Mutating an antibody Fv against a Bradyrhizobium nuclear transport factor 2 family protein

The surface covered by the antibody comprised strands rich in charged residues, a neighbouring helix and loop, and the phenylalanine ending the target chain. The target was a nuclear transport factor 2 family protein from Bradyrhizobium.

Target sequence: MLKALFASASLAALALATPARAQEAKHDAEKLAVAYQDCVGKHDAACVASLYSKEGVQINPGGVFSDLKATYEKSFKDGTDHIVIRVSHVQPLSNDLVVADGDTDIFIKNDKGETKKVTMF

Starting antibody: VH: QVHLVQSGSELKKPGASVKVSCKASGYSIKYGEIKWVRQAPGQGLEWMGWIEDLFDGQAYAQGFTGRFVFSLDTSVDTAFLEISSLKTEDTGIYYCATNAPTDYDEDEPDPPIFSVWGRGTLVTVSS VL: QSVLTQPPSASGTPGQSVNISCSGSSSNIGLTSVYWYQQLPGTAPKLLIYRNNQRASGVPDRFSGSKSDTSASLAISGLRSEDEADYYCATRVIRRAVMLFGGGTKLTVL

Computed backbone of the complex, before any changes:
């Protein structure tokens, strides 16, 4: 479950539904986190939204989602600069299901050029 | 300094509605999440869920998906919890909480997380 | 639905150490980080421990956290009278992106 993929306590409960081994599962979860960080760091809202269209991946299941592209476009205007995702726990739950859990630092640049950090669980 | 100031006690009848406010000062609520926690008299804590503006996200714990609505008004830095169709079982103290933003310096170790809680709002529902 | 079980009470004398347990399963504690909260009498809760073993701001180093695949523990060394409080563990509920508290432990310092 990757909390990072949505702000705050929004926490990914399910990262991957592919066949899983512990090492392969950890690698896949970390690759998804890096891809997400890269999309956000580029301020590319369409890039972020495309990660949710990826088959076999669920990010923060059970959360309420708006139009992701519009949401991230607004987030970048509001000062979101980049994020750092910590994938703390990765576990295969079955042959076809992997769960990853972690948290996120969100780095926000204000109008004065100051950077604030918020950690969301 | 970051503070969360909650609205005063409420006394309601079953079937009524209540709206609890949680005003942030010392930062904009655009930058963090507001978590809501309930505590019935003499009982433990219950996570209700959270809401945030930066990514337009919210989630509700099991048991809080119907009559409980979170909202934010960023123009006045205030979060709201609205409870409709009040039941006597809704009696309790309602807390809001957030993690305070910190200044970032890439050359410094990350500071520990600082959580901020409101004092709670007592909602009493009795017939 | 996840369940985190804590003993309803614990006690110690000033200067002693105490451990407060939080029993769960590999499907909750094993999959997610554990958090600890303190609630002093008549006050709001506060965060003590996040990410299993990280102390929140202002929390003295006599508080520490640890976990295994199915359980977690909050250790308090050098007990002081002001440590008398309720203590709650919490984990994430995987399918809902929210937290769940344990039942709480009332610590008495005598």
């Amino acid at each position: 479950m990757l909390k990072a993929l949505f702000a705050s306590a929004s926490l990914a409960a399910l990262a991957l539904a592919t066949p899983a081994r512990a090492q392969e599962a950890k690698h896949d979860a970390e690759k998804l986190a890096v891809a997400y960080q890269d999309c956000v760091g580029k301020h590319d809202a369409a890039c972020v939204a495309s990660l949710y269209s990826k088959e076999g991946v669920q990010i923060n299941p059970g959360g309420v989602f708006s139009d992701l592209k519009a949401t991230y476009e607004k987030s970048f205007k509001d000062g979101t600069d980049h994020i750092v995702i910590r994938v703390s726990h990765v576990q295969p739950l079955s042959n076809d299901l992997v769960v990853a859990d972690g948290d996120t630092d969100i780095f926000i640049k204000n109008d004065k050029g100051e950077t604030k950090k918020v950690t969301m669980f | 300094q970051v503070h969360l100031v909650q609205s005063g006690s409420e006394l309601k009848k079953p079937g009524a509605s209540v709206k609890v406010s949680c005003k942030a000062s010392g930062y904009s609520i655009k930058y963090g999440e507001i978590k809501w926690v309930r505590q019935a008299p003499g009982q433990g804590l219950e996570w209700m869920g959270w809401i945030e503006d930066l990514f337009d996200g919210q989630a509700y714990a099991q048991g809080f998906t119907g009559r409980f609505v979170f909202s934010l008004d960023t123009s006045v830095d205030t979060a709201f919890l609205e409870i409709s169709s009040l039941k006597t079982e809704d009696t309790g103290i309602y807390y809001c909480a957030t993690n305070a933003p910190t200044d970032y310096d890439e050359d410094e170790p990350d500071p520990p997380i600082f959580s901020v809680w409101g004092r709670g709002t007592l909602v009493t529902v009795s017939s | 639905q996840s369940v985190l079980t804590q003993p309803p009470s614990a006690s110690g004398t000033p200067g002693q150490s105490v451990n407060i347990s939080c029993s769960g399963s590999s499907s909750n504690i094993g999959l997610t980080s554990v958090y600890w909260y303190q609630q002093l009498p008549g006050t709001a809760p506060k965060l003590l421990i996040y990410r299993n073993n990280q102390r929140a701001s202002g929390v003295p180093d006599r508080f520490s956290g640890s976990k295994s695949d199915t359980s977690a523990s909050l250790a308090i060394s050098g007990l002081r009278s002001e440590d008398e409080a309720d203590y709650y563990c919490a984990t994430r509920v995987i399918r809902r992106a929210v937290m769940l508290f344990g039942g709480g432990t009332k610590l008495t310092v005598l």

All structures, and all verdicts on whether binding rose, fell or held, came from computation rather than measurement. HC and LC mark the antibody's heavy and light chains, and numbering is sequential along each chain shown. Each candidate was made from the parent, the best design at that point.

1. Mutating HC phenylalanine 55 to glycine and LC tyrosine 50 to lysine made predicted binding far weaker. In the parent, HC Phe55 lay against target Tyr72, Ser75, Thr80 and Ile106, and LC Tyr50 against target Phe121. The candidate could not be placed reliably on the target. Losing both rings plausibly removed important packing, although their contributions could not be separated.

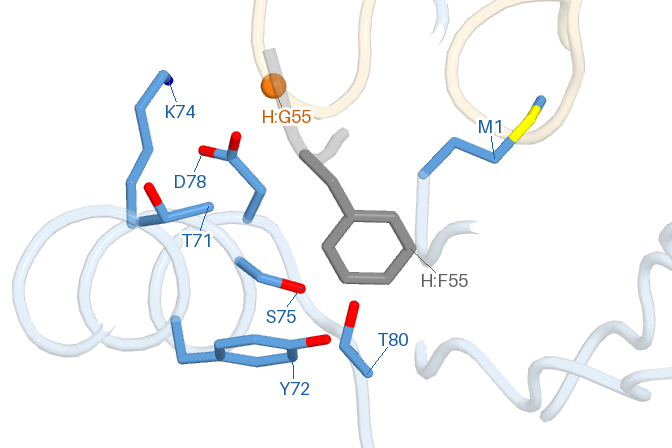
HC phenylalanine 55 to glycine near target Tyr72, Ser75 and Thr80, with the old side chain gray, the new residue orange and the target blue. The close-ups each come from a single predicted structure, whose polar contacts are dashed; a bond that most other predictions lack is treated as absent in the text.

2. HC glutamate 52 to tryptophan, LC tyrosine 50 to tryptophan and LC arginine 92 to phenylalanine gave a far poorer predicted binder. LC Arg92 had formed a salt bridge with target Asp101 and a hydrogen bond to the target Phe121 backbone, neither possible for a phenyl ring. LC Tyr50 had rested on target Phe121, while HC Glu52 had no consistent partner. No dependable arrangement emerged, so lost polar bonds and crowding remained conjectures.

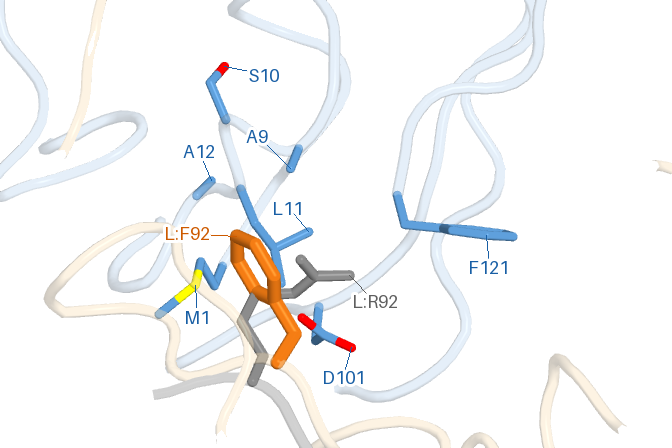
LC arginine 92 to phenylalanine, superimposed on the parent's pose, with target Met1, Asp101 and Phe121.

3. With LC glycine 30 to phenylalanine, LC threonine 32 to valine and LC arginine 92 to tyrosine, the modelled interface deteriorated sharply. LC Phe30 and LC Val32 both leaned on target His89, but LC Tyr92 met target Leu11 in place of the arginine's partners. The added packing apparently could not repay the lost bonds to target Asp101 and Phe121.

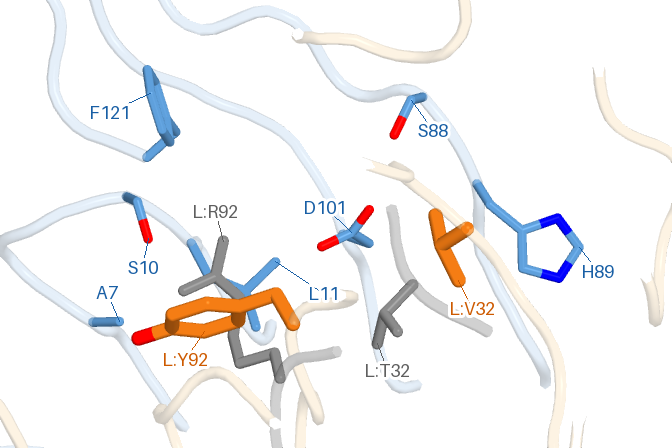
LC arginine 92 to tyrosine and LC threonine 32 to valine, with target Leu11, His89 and Asp101.

4. Predicted binding was stronger after HC tyrosine 31 to histidine and LC serine 33 to aspartate, and this candidate became the parent. HC His31 kept the contact with target Ile108 and added a hydrogen bond to the target Asp78 backbone. LC Asp33 exchanged a backbone bond to target Asp101 for hydrogen bonds with target Ser88 and His89. The new bonds may have outweighed its proximity to the like-charged target Asp103.

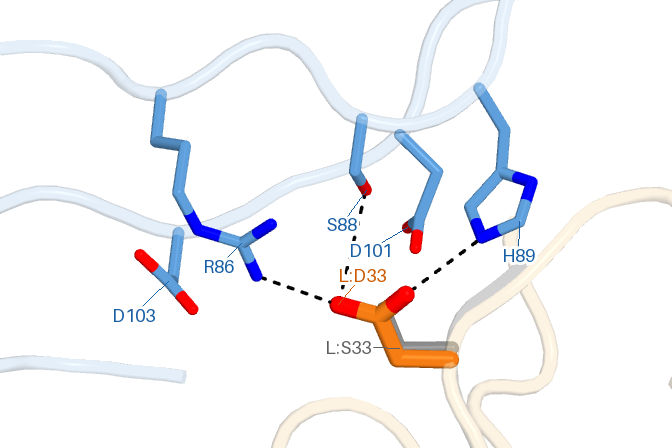
LC serine 33 to aspartate, with target Arg86, Ser88, His89 and Asp103.

5. HC glutamine 58 to histidine, HC proline 101 to methionine and LC arginine 51 to aspartate produced a poorer predicted binder. HC His58 gained a backbone bond with target Val64, and HC Met101 reached target Ile108 and Lys116 instead of Val118. However, LC Arg51 had formed salt bridges with target Asp103 and Asp105. Aspartate lost both and put negative charge beside the former, a likely source of the loss.

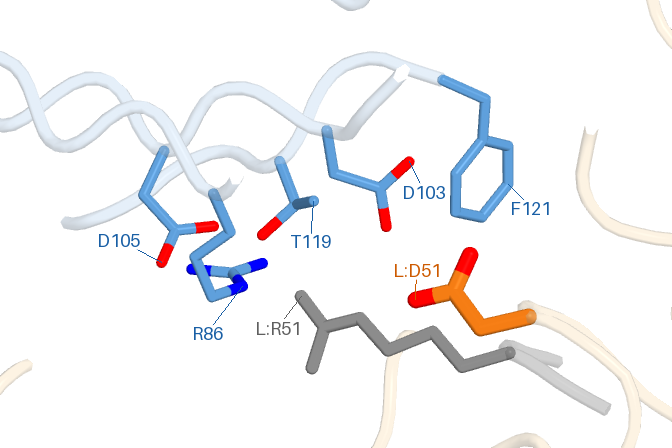
LC arginine 51 to aspartate, with target Arg86, Asp103 and Asp105.

6. The modelled interface improved with HC leucine 54 to threonine, LC leucine 31 to serine and LC arginine 95 to glycine, and all were carried forward. HC Thr54 retained the backbone bond to target Ser75 and brought its branched side chain against target Ile106. LC Ser31 gave up packing on target Gln91, which LC Ile94 took over, while LC position 95 stayed peripheral. HC Lys35 gained a bond to the target Phe121 backbone, but bonds to target His89 disappeared. These mixed changes singled out no one mutation.

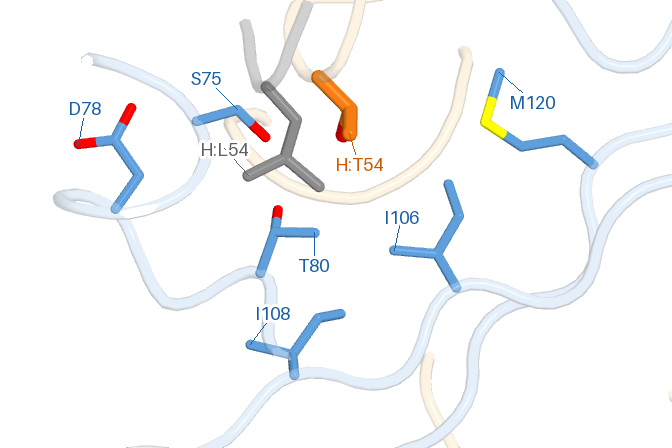
HC leucine 54 to threonine, with target Ser75, Ile106 and Ile108.

7. HC glycine 32 to leucine, HC proline 101 to methionine and LC glycine 30 to methionine left predicted binding about the same, so the parent stayed. HC Met101 added target Ile108 to proline's contacts with target Lys116 and Val118. HC Leu32 and LC Met30 only grazed the surface, as the glycines had. Losses elsewhere, including HC Thr54 against target Ile106, may have cancelled any gain.

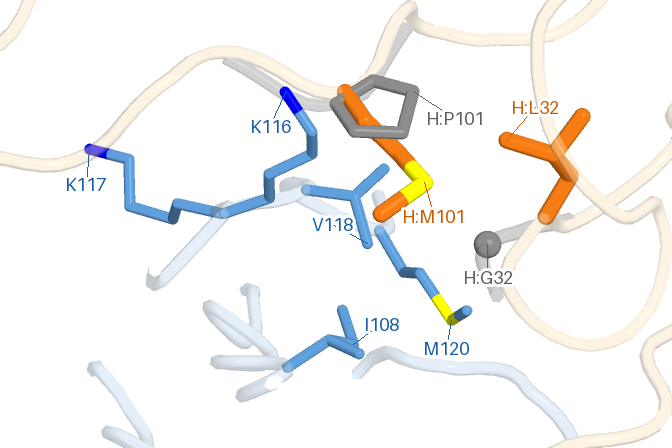
HC proline 101 to methionine and HC glycine 32 to leucine, with target Ile108, Lys116, Val118 and Met120.

8. Changing HC threonine 54 to serine and LC tyrosine 35 to asparagine weakened predicted binding. HC Ser54 kept the backbone bond to target Ser75 but, lacking threonine's methyl group, no longer reached target Ile106. LC Asn35 scarcely met target Phe121, where the tyrosine had packed. That target residue also lost HC Lys35 and HC Asn99 as partners, although it gained LC Tyr50. Reduced nonpolar contact at either site could explain the result.

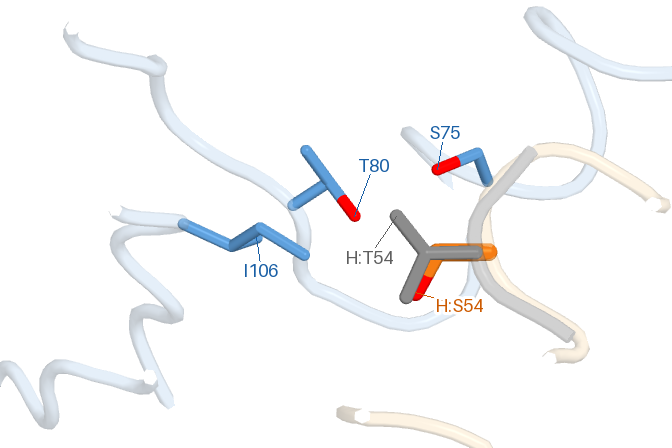
HC threonine 54 to serine, with target Ser75, Thr80 and Ile106.

9. HC aspartate 56 to glycine with LC valine 98 to threonine gave a comparable predicted binder, which was not kept. HC Asp56 had merely brushed target Thr71, glycine made only glancing contacts, and LC position 98 had no steady partner in either form. Nearby HC Gln58 gained packing and a backbone bond with target Val64, without evident benefit.

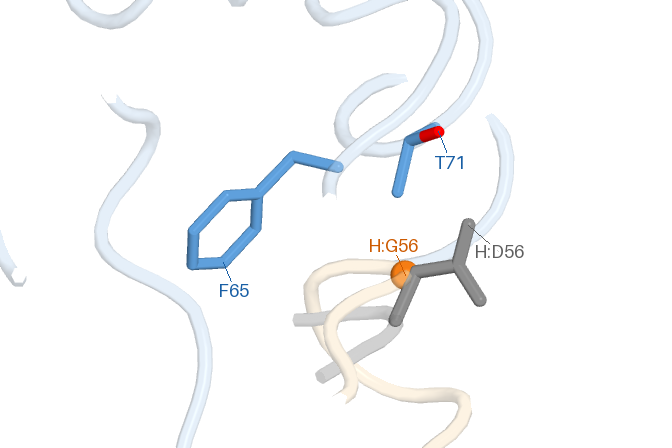
HC aspartate 56 to glycine, with target Phe65 and Thr71.

10. After HC histidine 31 to tyrosine and HC aspartate 56 to glycine, predicted binding was essentially unchanged, and the parent stood. HC Tyr31 reproduced histidine's contacts with target Asp78 and Ile108, including the hydrogen bond, while HC position 56 again made little contact. Either ring therefore seemed acceptable. This hinted, without proof, that LC Asp33 had been the more useful mutation in candidate 4.

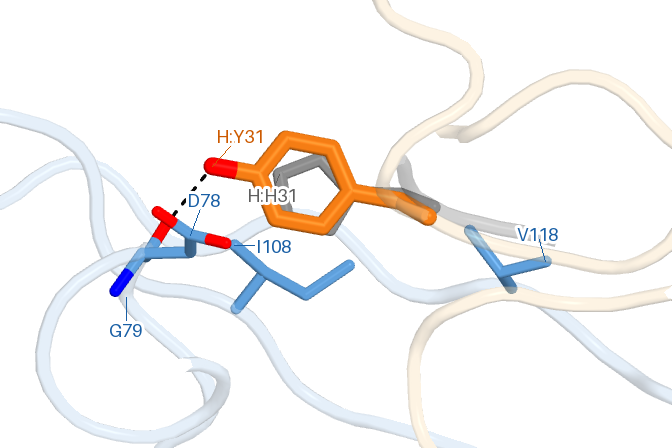
HC histidine 31 to tyrosine, with target Asp78 and Ile108.

11. The modelled interface deteriorated on mutating HC phenylalanine 55 to threonine and LC arginine 51 to phenylalanine. HC Phe55 had spanned target Tyr72, Ile106 and Met120, whereas the short threonine reached only the first. LC Phe51 lay against target Asp103 and Phe121 but could not replace the arginine's salt bridges. Lost hydrophobic coverage, lost charge pairing or both were probably responsible.

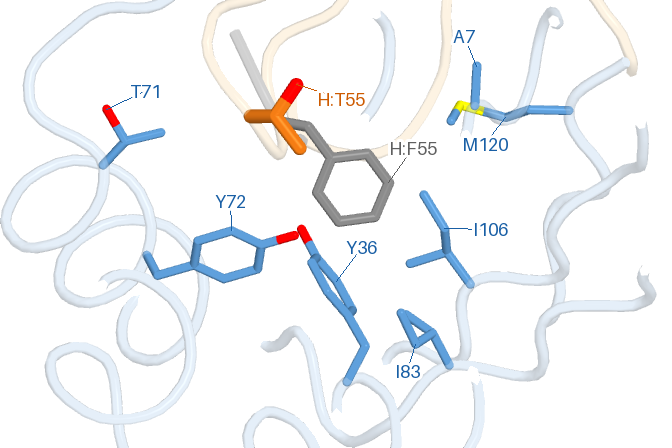
HC phenylalanine 55 to threonine, with target Tyr72, Ile106 and Met120.

12. HC threonine 102 to aspartate and LC arginine 92 to tryptophan made predicted binding much weaker. HC Asp102 preserved the backbone pairing with target Lys117. LC Trp92 packed against target Asp101 and Phe121, but the salt bridge and the bonds to the target Gly102 and Phe121 backbones were gone. LC Arg51 also lost its bridge to target Asp105. Together with candidates 2 and 3, this suggested that aromatic bulk could not substitute for arginine's charge and hydrogen bond donors.

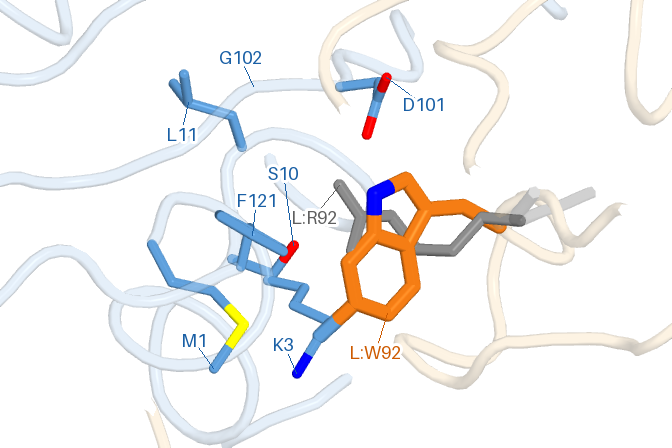
LC arginine 92 to tryptophan, with target Asp101, Gly102 and Phe121.

13. HC glycine 32 to leucine, HC glutamate 52 to asparagine and HC aspartate 56 to glycine yielded a better predicted binder, which became the parent. HC Gly56 now paired backbone to backbone with target Ser66, as did HC Gln58 with target Val64. HC Asn52 rested on target Met120 as glutamate had, and HC Leu32 only skimmed it. The mutations at HC positions 32 and 56 had appeared earlier without net gain. Removing the charge at HC position 52, perhaps together with glycine's flexibility, may have let the loop settle, despite some contacts lost at target Val118 and Phe121.

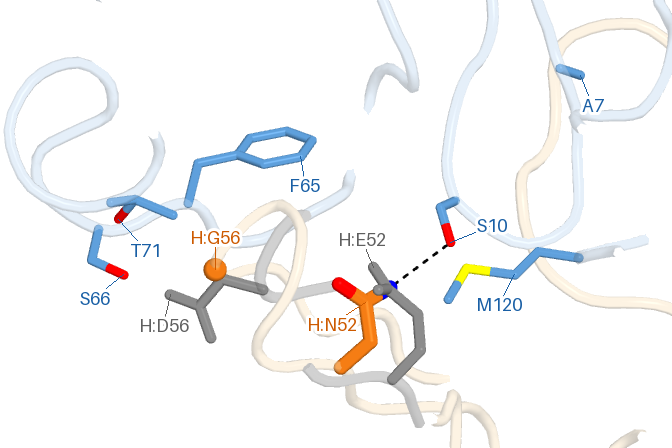
HC aspartate 56 to glycine and HC glutamate 52 to asparagine, with target Ser66, Thr71 and Met120.

14. With HC phenylalanine 55 to methionine, LC glycine 95 to alanine and LC alanine 97 to valine, predicted binding held roughly steady, and the parent was retained. HC Met55 kept target Tyr72 and Ile106 as partners, trading target Met120 for Leu11 and Tyr36. LC Val97 settled against target Asn60, and LC Ala95 remained marginal. Hydrophobic reach thus appeared more important than aromaticity at HC position 55.

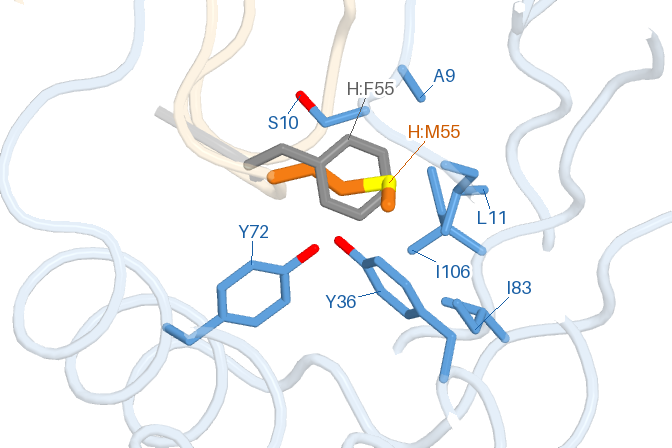
HC phenylalanine 55 to methionine, with target Leu11, Tyr36, Tyr72 and Ile106.

15. HC lysine 35 to serine and LC arginine 51 to histidine resulted in a far poorer predicted binder. HC Ser35 lost lysine's bond to the target Phe121 backbone, and LC His51 made no lasting contact where arginine had bridged target Asp103 and Asp105. The antibody shifted, bringing HC Ser28 and HC Lys30 to target Asp111. One or both long, basic side chains had probably helped fix its orientation.

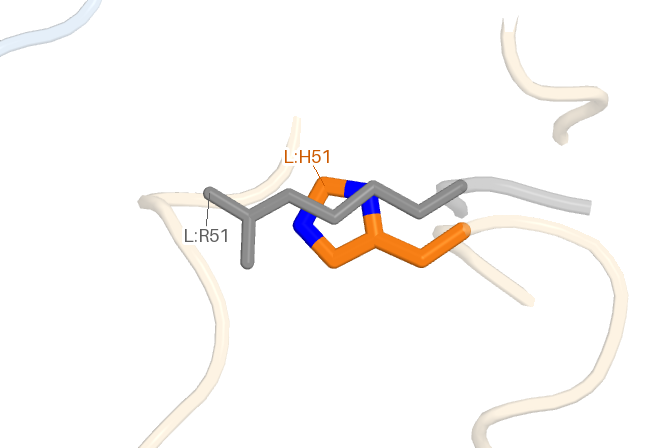
LC arginine 51 to histidine, with the parent superimposed on the candidate's pose.

Candidate 13 was the best overall, with predicted binding far stronger than at the start. It carried HC His31, Leu32, Asn52, Thr54 and Gly56, together with LC Ser31, Asp33 and Gly95.

Final antibody: VH: QVHLVQSGSELKKPGASVKVSCKASGYSIKHLEIKWVRQAPGQGLEWMGWINDTFGGQAYAQGFTGRFVFSLDTSVDTAFLEISSLKTEDTGIYYCATNAPTDYDEDEPDPPIFSVWGRGTLVTVSS VL: QSVLTQPPSASGTPGQSVNISCSGSSSNIGSTDVYWYQQLPGTAPKLLIYRNNQRASGVPDRFSGSKSDTSASLAISGLRSEDEADYYCATRVIGRAVMLFGGGTKLTVL

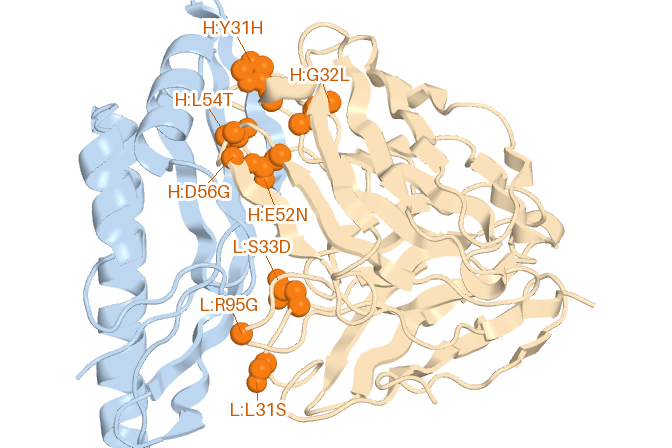
The final complex, with the target pale blue, the antibody pale orange and side chains differing from the start as orange spheres.

For this target, the predictions favored arginines facing the acidic strand: LC Arg92 at target Asp101, and LC Arg51 at target Asp103 and Asp105. Beside them, LC Asp33 ended in a salt bridge with target Arg86. They also favored a large hydrophobic residue, phenylalanine or methionine, at HC position 55 against target Tyr72 and Ile106, with threonine at HC position 54. Target Phe121 was held by the rings of LC Tyr35 and LC Tyr50 and a hydrogen bond from HC Lys35.

Backbone pairing joined HC Thr102 and HC Tyr104 to target Lys117 and Thr115, and HC Gly56 and HC Gln58 to target Ser66 and Val64, with neutral asparagine at HC position 52. Because mutations always came in groups, these preferences remained inferences. The predictions argued against aromatic replacements for either arginine, an acid at LC position 51, small residues at HC position 55, and shorter side chains around target Phe121.